Client: What surface of the target does this nanobody cover?

Consultant: A patch of strands, loops and helices, mixing hydrophobic and charged side chains, on a YbaK/aminoacyl-tRNA synthetase-associated domain-containing protein from Hyphomicrobiales. Every structure and outcome here is computed, and none is measured.

Client: The target sequence is: MPKTEADLMAFLAELGIAVSTIRHPPLYTVADSQALRGEIAGGHTKNLFLKDKKDNFFLVTVGEDAVVDLKQIHQLIGAASRVSFGKPEMLMELLGVTPGAVTVFGIVNDRENRVKLVLDKDLMDHSVINAHPLTNEATTSIAAADLIRFVEATGHDAAILKVSA

The starting nanobody is: EVQLVESGGGLVQPGGSLRLSCAASGSTSNIYYQAWYRQAPGKGRELVAGIDMEGDTDYADSVKGRFTISRDNAKNTLYLQMNSLRPEDTAVYYCAFYKYSPYPKGYFEYWGQGTLVTVSS

Modelled complex:
Amino acid sequence: MPKTEADLMAFLAELGIAVSTIRHPPLYTVADSQALRGEIAGGHTKNLFLKDKKDNFFLVTVGEDAVVDLKQIHQLIGAASRVSFGKPEMLMELLGVTPGAVTVFGIVNDRENRVKLVLDKDLMDHSVINAHPLTNEATTSIAAADLIRFVEATGHDAAILKVSA
Amino acid sequence: EVQLVESGGGLVQPGGSLRLSCAASGSTSNIYYQAWYRQAPGKGRELVAGIDMEGDTDYADSVKGRFTISRDNAKNTLYLQMNSLRPEDTAVYYCAFYKYSPYPKGYFEYWGQGTLVTVSS
Repeated sequence: MPKTEADLMAFLAELGIAVSTIRHPPLYTVADSQALRGEIAGGHTKNLFLKDKKDNFFLVTVGEDAVVDLKQIHQLIGAASRVSFGKPEMLMELLGVTPGAVTVFGIVNDRENRVKLVLDKDLMDHSVINAHPLTNEATTSIAAADLIRFVEATGHDAAILKVSA
Repeated sequence: EVQLVESGGGLVQPGGSLRLSCAASGSTSNIYYQAWYRQAPGKGRELVAGIDMEGDTDYADSVKGRFTISRDNAKNTLYLQMNSLRPEDTAVYYCAFYKYSPYPKGYFEYWGQGTLVTVSS
């Protein structure tokens, strides 16, 4: 039902998008994250799955070290109200991942375009973007331009907005 | 680190009531969703009830009107009041807290060990 890592890789391959993927244990500690970041070049991501009071859903992808003001972000992304985190069950329904594996690649599961994807402008200044390929036990590196091609191929428009401080 | 300990499970007759408690300790800031799940023998784990930061609740259809989730933030404790219990409510009940931390960055989920509820004549 939800697309797997293998399904994602097949989707990328059909688009002619080359990626590289490194396996690792789930990254739960600061030390684990820091060790991985030193081994992989490019912009490392974190992903906020958010909703407003009208049940509009957003996936906001920023650099791992970015500062995001959750009390004000609704104005920047066009939400109908202040935002809160989407529930784990909605995350699975719309993006096909658990909270530990939230990723920009999850947009491939949003077949009805219920989630607005927002990519932080500062993140997209990197030439290579690193994100989980629908599992928190791997990290996939993709060219920033190819990430946009991927997003468009899923039927989504990637809003590139300055949402980090 | 958050640690969760459930209590209040036990054997109860059909139509009876139980109140489950989930006591949290450790760093409980930035919790955005708290929930009770259950797992009956041979079945997958399913959501029973959840409550978000704003106090909005949701319930599985099978428990609506019978179960009530609540919390006491001063005691860092999540509750599940279970009324009109039925044999099909027999399961191990788990509490879960979902956290988003800006430092270290990421999503975290914490689970208790579970407490057994048996509804039987």

Consultant: Numbering runs sequentially along each chain, without an antibody scheme. Each round changes the binder and compares it with the reference, the best design so far.

Client: The first round changes Tyr33 to Lys and Asp58 to Glu. Does it gain or lose affinity?

Consultant: It is predicted to lose a great deal, with no reliable binding pose. In the reference, Tyr33 rests on the target's Lys87 and Pro88, and Asp58 forms a salt bridge with Lys87. Trading a ring for a positive charge beside that lysine may hurt, but neither change is isolated.

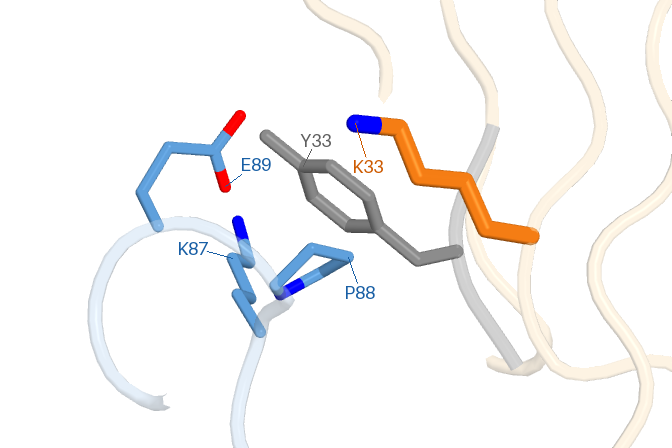
Tyr33 to Lys near the target's Lys87, Pro88 and Glu89, with the old side chain gray, the new one orange and target residues blue. Only one of the repeated predictions is pictured each time, with dashes for its possible hydrogen bonds; the text follows the consensus of the predictions, so the two can differ.

Client: Would Tyr32 to Leu with Lys105 to Arg be a stronger or weaker candidate?

Consultant: Much weaker, the prediction says. Tyr32 lies against the target's Phe85, while Lys105 touches its Lys46 and Glu64 and pairs with Asp65. The variant has no dependable placement, and either the lost ring or the bulkier charged group could be responsible.

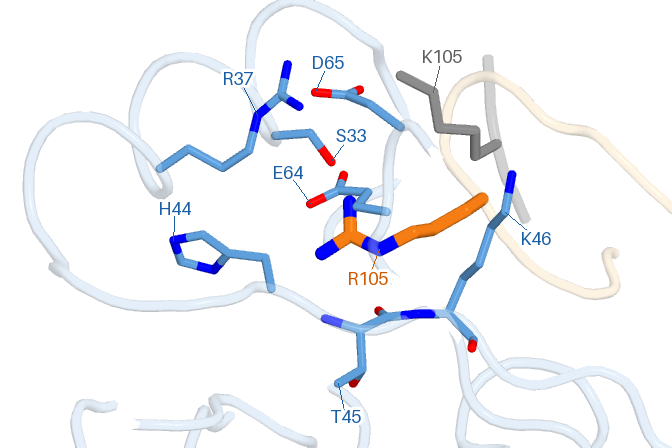
Lys105 to Arg, overlaid on the earlier pose, near the target's Lys46, Glu64 and Asp65.

Client: Is Tyr107 to Val predicted to be the better binder?

Consultant: No, far worse, and its pose is uncertain. Tyr107, in CDR3, hydrogen-bonds to the target's backbone at Asn47 and Phe49 and nestles against Phe85, Pro99 and Val102. Valine is short and lacks a hydroxyl, so it probably sacrifices both packing and bonding.

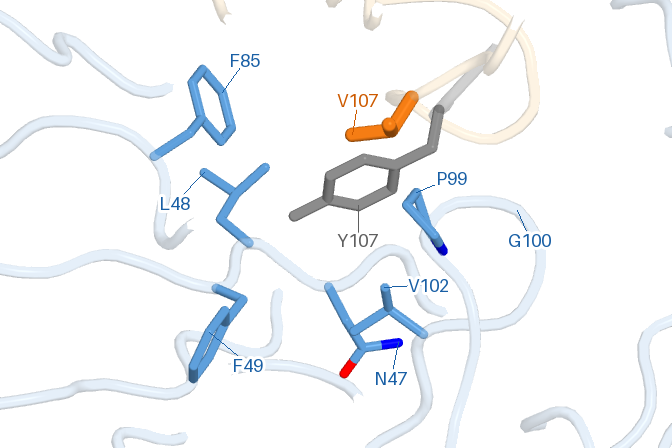
Tyr107 to Val among the target's Asn47, Phe49, Phe85, Pro99 and Val102.

Client: Does Tyr107 to Arg raise or lower affinity?

Consultant: Predicted affinity falls sharply, again without a convincing pose. Arginine has length and can donate hydrogen bonds, but its charge likely suits the hydrophobic surroundings of the tyrosine ring poorly.

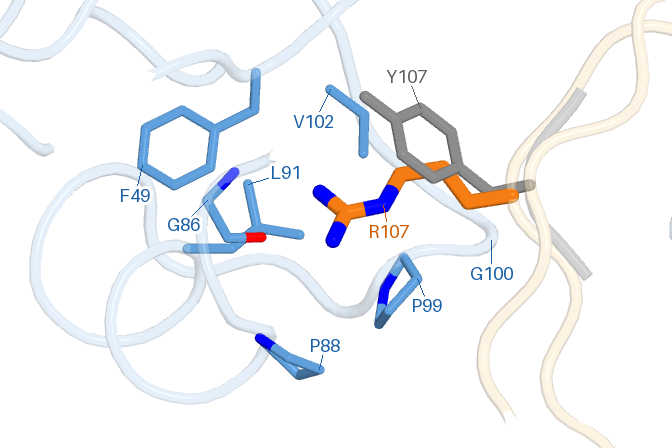
Tyr107 to Arg, overlaid on the earlier pose, near the target's Phe49, Pro99 and Val102.

Client: Would Glu109 to Tyr be stronger or weaker?

Consultant: Far weaker in the prediction, with no trustworthy pose. Glu109, also in CDR3, only grazes the target's Pro99 and Gly100, so the contacts don't explain a loss this large.

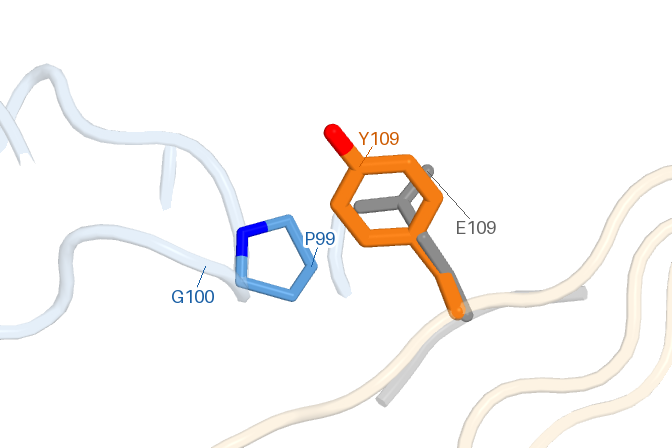
Glu109 to Tyr beside the target's Pro99 and Gly100.

Client: Does Glu54 to Asp make a better binder?

Consultant: Yes, predicted better, and it becomes the reference. In CDR2, Glu54 forms a salt bridge with the target's Lys53, whereas the shorter Asp54 just brushes Lys53 and Ser84. Meanwhile the binder's Met53 comes to rest on Ser84. Perhaps the loop settles more comfortably, enough to outweigh the lost bridge.

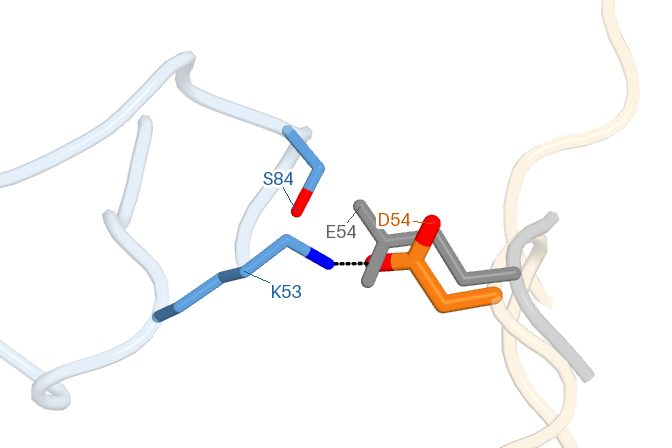
Glu54 to Asp near the target's Lys53 and Ser84.

Client: Does Tyr103 to Phe gain or lose affinity?

Consultant: Neither; it is predicted to be about the same, so the reference keeps tyrosine. Tyr103 hardly reaches the target's Asp65, and phenylalanine makes no lasting contact. The hydroxyl seems to contribute little.

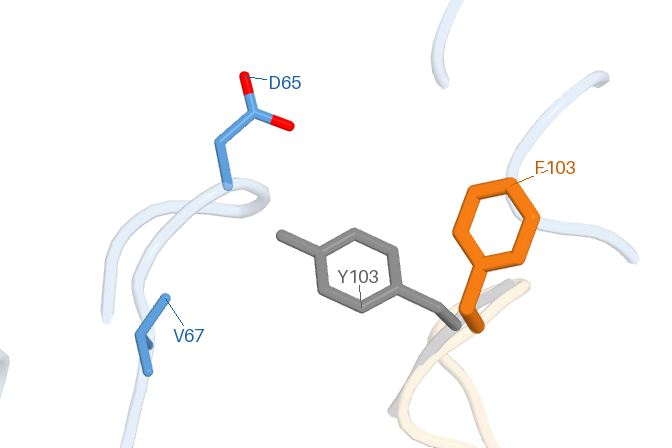
Tyr103 to Phe near the target's Asp65 and Val67.

Client: Would Met53 to Val with Tyr107 to Asn be stronger or weaker?

Consultant: Much weaker, by prediction, and no clear pose emerges. The changes remove the methionine lying on the target's Ser84 and the ring lying on its Phe85, Pro99 and Val102. Earlier rounds make position 107 the likelier culprit, though this pair cannot settle it.

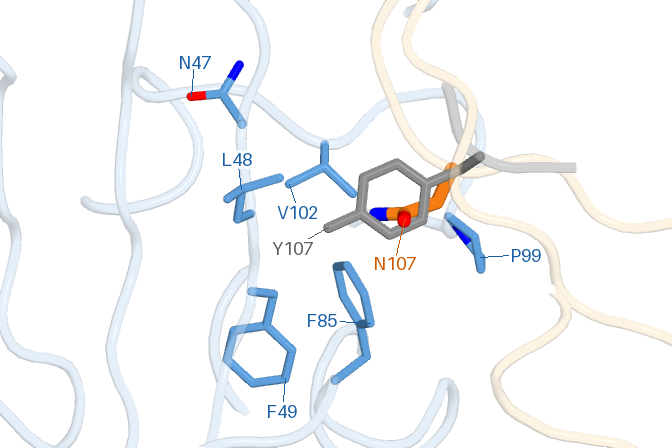
Tyr107 to Asn among the target's Asn47, Phe49, Phe85, Pro99 and Val102.

Client: Is Tyr32 to His with Tyr100 to Leu predicted to bind better?

Consultant: No, far worse, with its placement unresolved. Both tyrosines, from CDR1 and CDR3 respectively, contact the target's Phe85, and Tyr100 also meets Leu48. Smaller side chains may cover this hydrophobic patch less well.

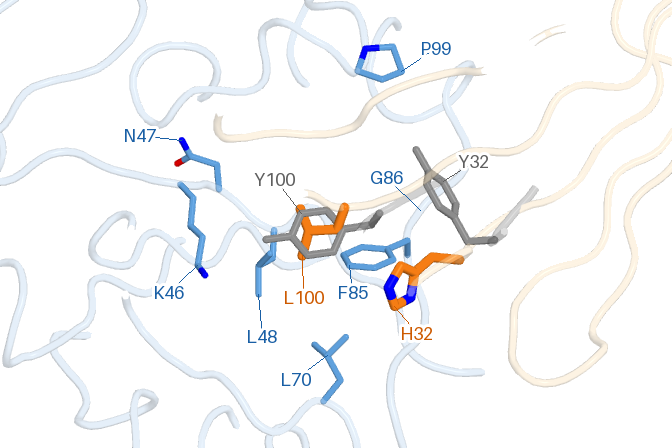
Tyr100 to Leu and Tyr32 to His around the target's Leu48 and Phe85.

Client: What does Tyr100 to Leu alone do to affinity?

Consultant: It brings a large predicted loss, again with no reliable pose. Leucine is hydrophobic too, so the target's Leu48 and Phe85 probably favor tyrosine's reach or flat face. This change could account for the previous result, leaving the effect of His32 unknown.

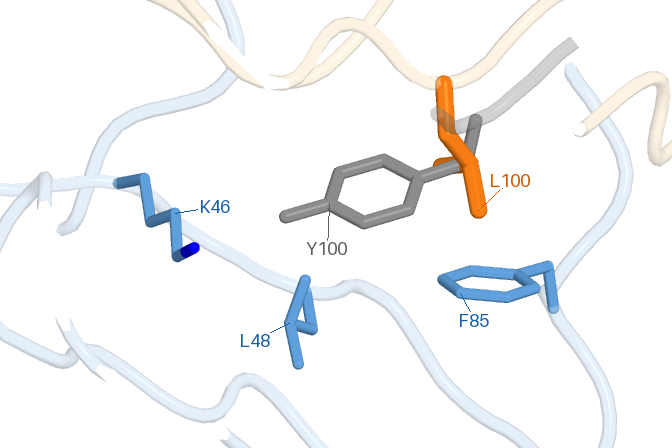
Tyr100 to Leu beside the target's Lys46, Leu48 and Phe85.

Client: Would Tyr33 to Trp be stronger or weaker?

Consultant: Stronger, the prediction suggests, so Trp33 joins Asp54 in the reference. Both rings sit against the target's Lys87 and Pro88. Tryptophan's broader face plausibly covers more of the proline ring and the lysine's hydrocarbon stem.

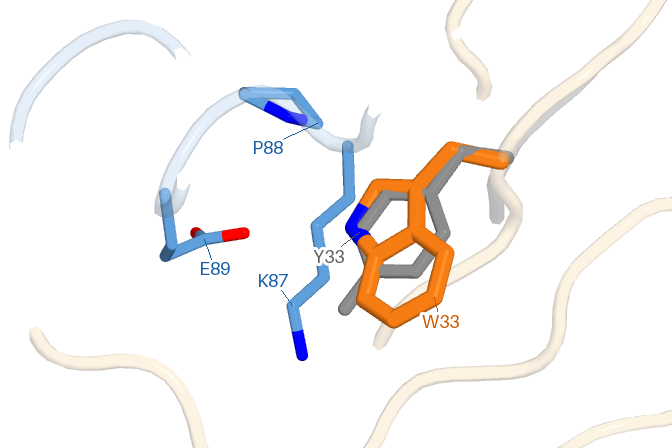
Tyr33 to Trp near the target's Lys87, Pro88 and Glu89.

Client: Is Tyr107 to Gln the better binder?

Consultant: No, predicted far worse. Glutamine keeps the hydrogen bond to the target's Asn47 backbone and the contact with Pro99, but loses Phe49, Phe85 and Val102. Elsewhere, the binder's Pro104 gains contact with Val30, while its Lys105 loses a hydrogen bond to the Glu64 backbone. A polar tip apparently cannot replace the whole tyrosine.

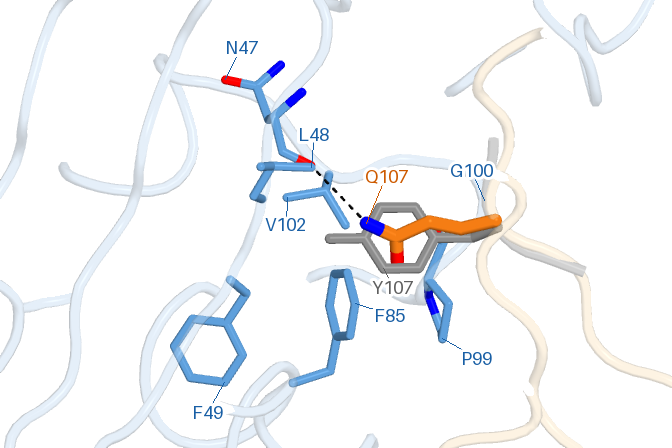
Tyr107 to Gln among the target's Asn47, Phe49, Phe85, Pro99 and Val102.

Client: Does Met53 to Glu with Lys105 to Pro gain or lose affinity?

Consultant: It is predicted to gain, and both changes enter the reference. Met53 by now has no steady contact, whereas Glu53 leans on the target's Ser84 and hydrogen-bonds to the Phe85 backbone. Lys105 bonds to the Glu64 backbone but sits near the target's Lys46, a like charge. Proline gives up that bond, removes the charge and fits against Val30 and Lys46.

The binder's Asp54 also gains a salt bridge to Lys51 and a hydrogen bond to Ser84, and its Pro104 meets Val30. Either change could drive the gain.

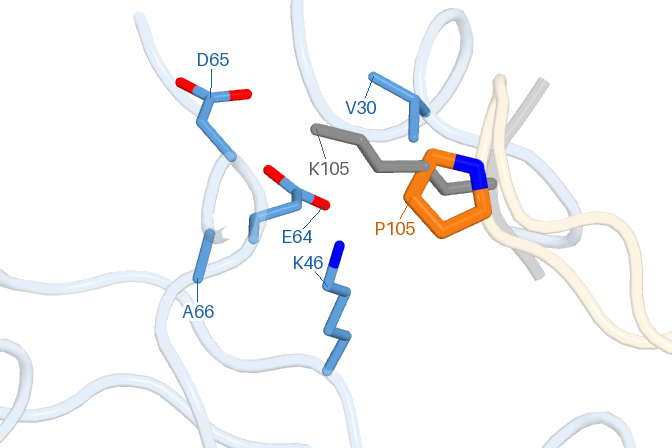
Lys105 to Pro near the target's Val30, Lys46 and Glu64.

Client: Would Pro105 to Ile be stronger or weaker?

Consultant: Weaker, as predicted. Both side chains touch the target's Val30 and Lys46, so the contacts don't explain the difference. Proline's rigid backbone may help hold CDR3 in shape.

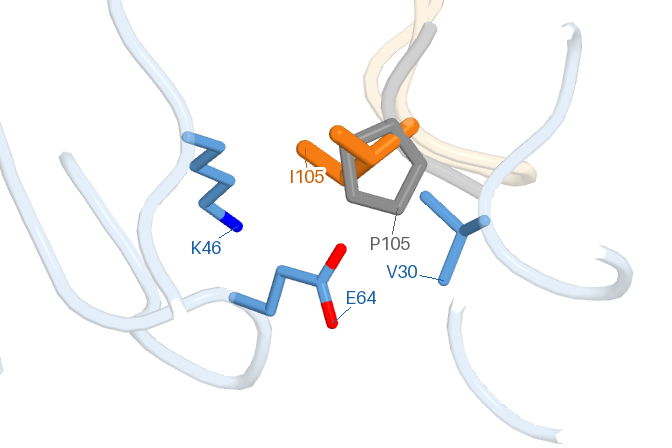
Pro105 to Ile near the target's Val30, Lys46 and Glu64.

Client: Is Asp58 to Glu with Tyr107 to Ile predicted to be better?

Consultant: No, far worse. Glu58 keeps the salt bridge to the target's Lys87. Ile107 still touches Phe85 and Pro99 but loses Val102 and the backbone hydrogen bonds. The pose shifts, and the binder's Asp54 loses its links to Lys51 and Ser84. Losing the tyrosine is the likelier cause, though Glu58 is never tried alone.

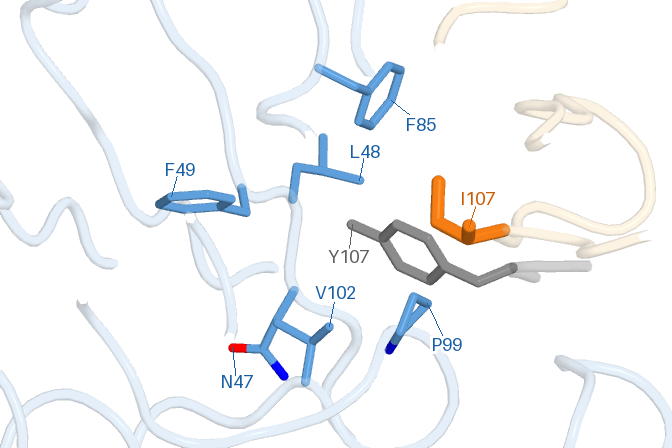
Tyr107 to Ile among the target's Asn47, Phe49, Phe85, Pro99 and Val102.

Client: Which design comes out best overall?

Consultant: The one combining Tyr33 to Trp, Met53 to Glu, Glu54 to Asp and Lys105 to Pro. It is predicted to bind far better than the start, with a confidently modelled interface.

Its sequence is: EVQLVESGGGLVQPGGSLRLSCAASGSTSNIYWQAWYRQAPGKGRELVAGIDEDGDTDYADSVKGRFTISRDNAKNTLYLQMNSLRPEDTAVYYCAFYKYSPYPPGYFEYWGQGTLVTVSS

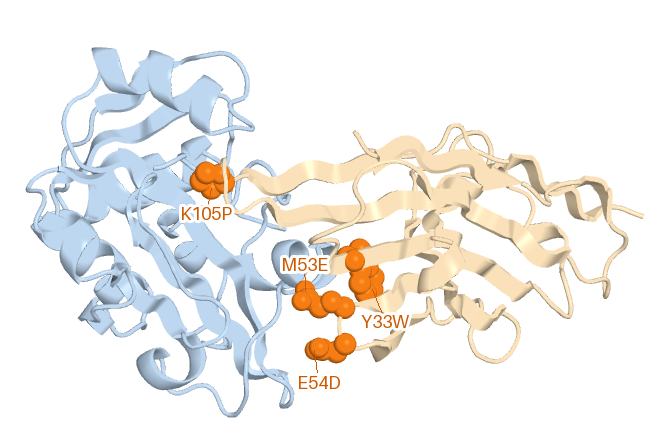
The final complex, with the target pale blue, the binder pale orange and side chains that differ from the start as orange spheres.

Client: So what does this target want from a binder?

Consultant: The predictions favor aromatic rings at the core. Binder Tyr107 combines backbone hydrogen bonds with hydrophobic packing, and every variant replacing it fares far worse. Tyr100 covers the target's Leu48 and Phe85, and Trp33 its Lys87 and Pro88. Tyr32 and Tyr98 add packing, though neither is changed alone.

Around that core, they favor an acidic CDR2. Binder Asp52 and Asp54 pair with the target's Lys51, Asp54 also with Lys53, and Asp58 with Lys87, while Glu53 reaches the Phe85 backbone. Prolines at binder positions 104 and 105 meet the target's Val30, and framework Tyr37 hydrogen-bonds to its Glu89.

They argue against small, polar or charged substitutes at 107, leucine at 100, isoleucine at 105 and tyrosine at 109. Less certainly, they discourage positive charges facing the target's Lys46 and Lys87.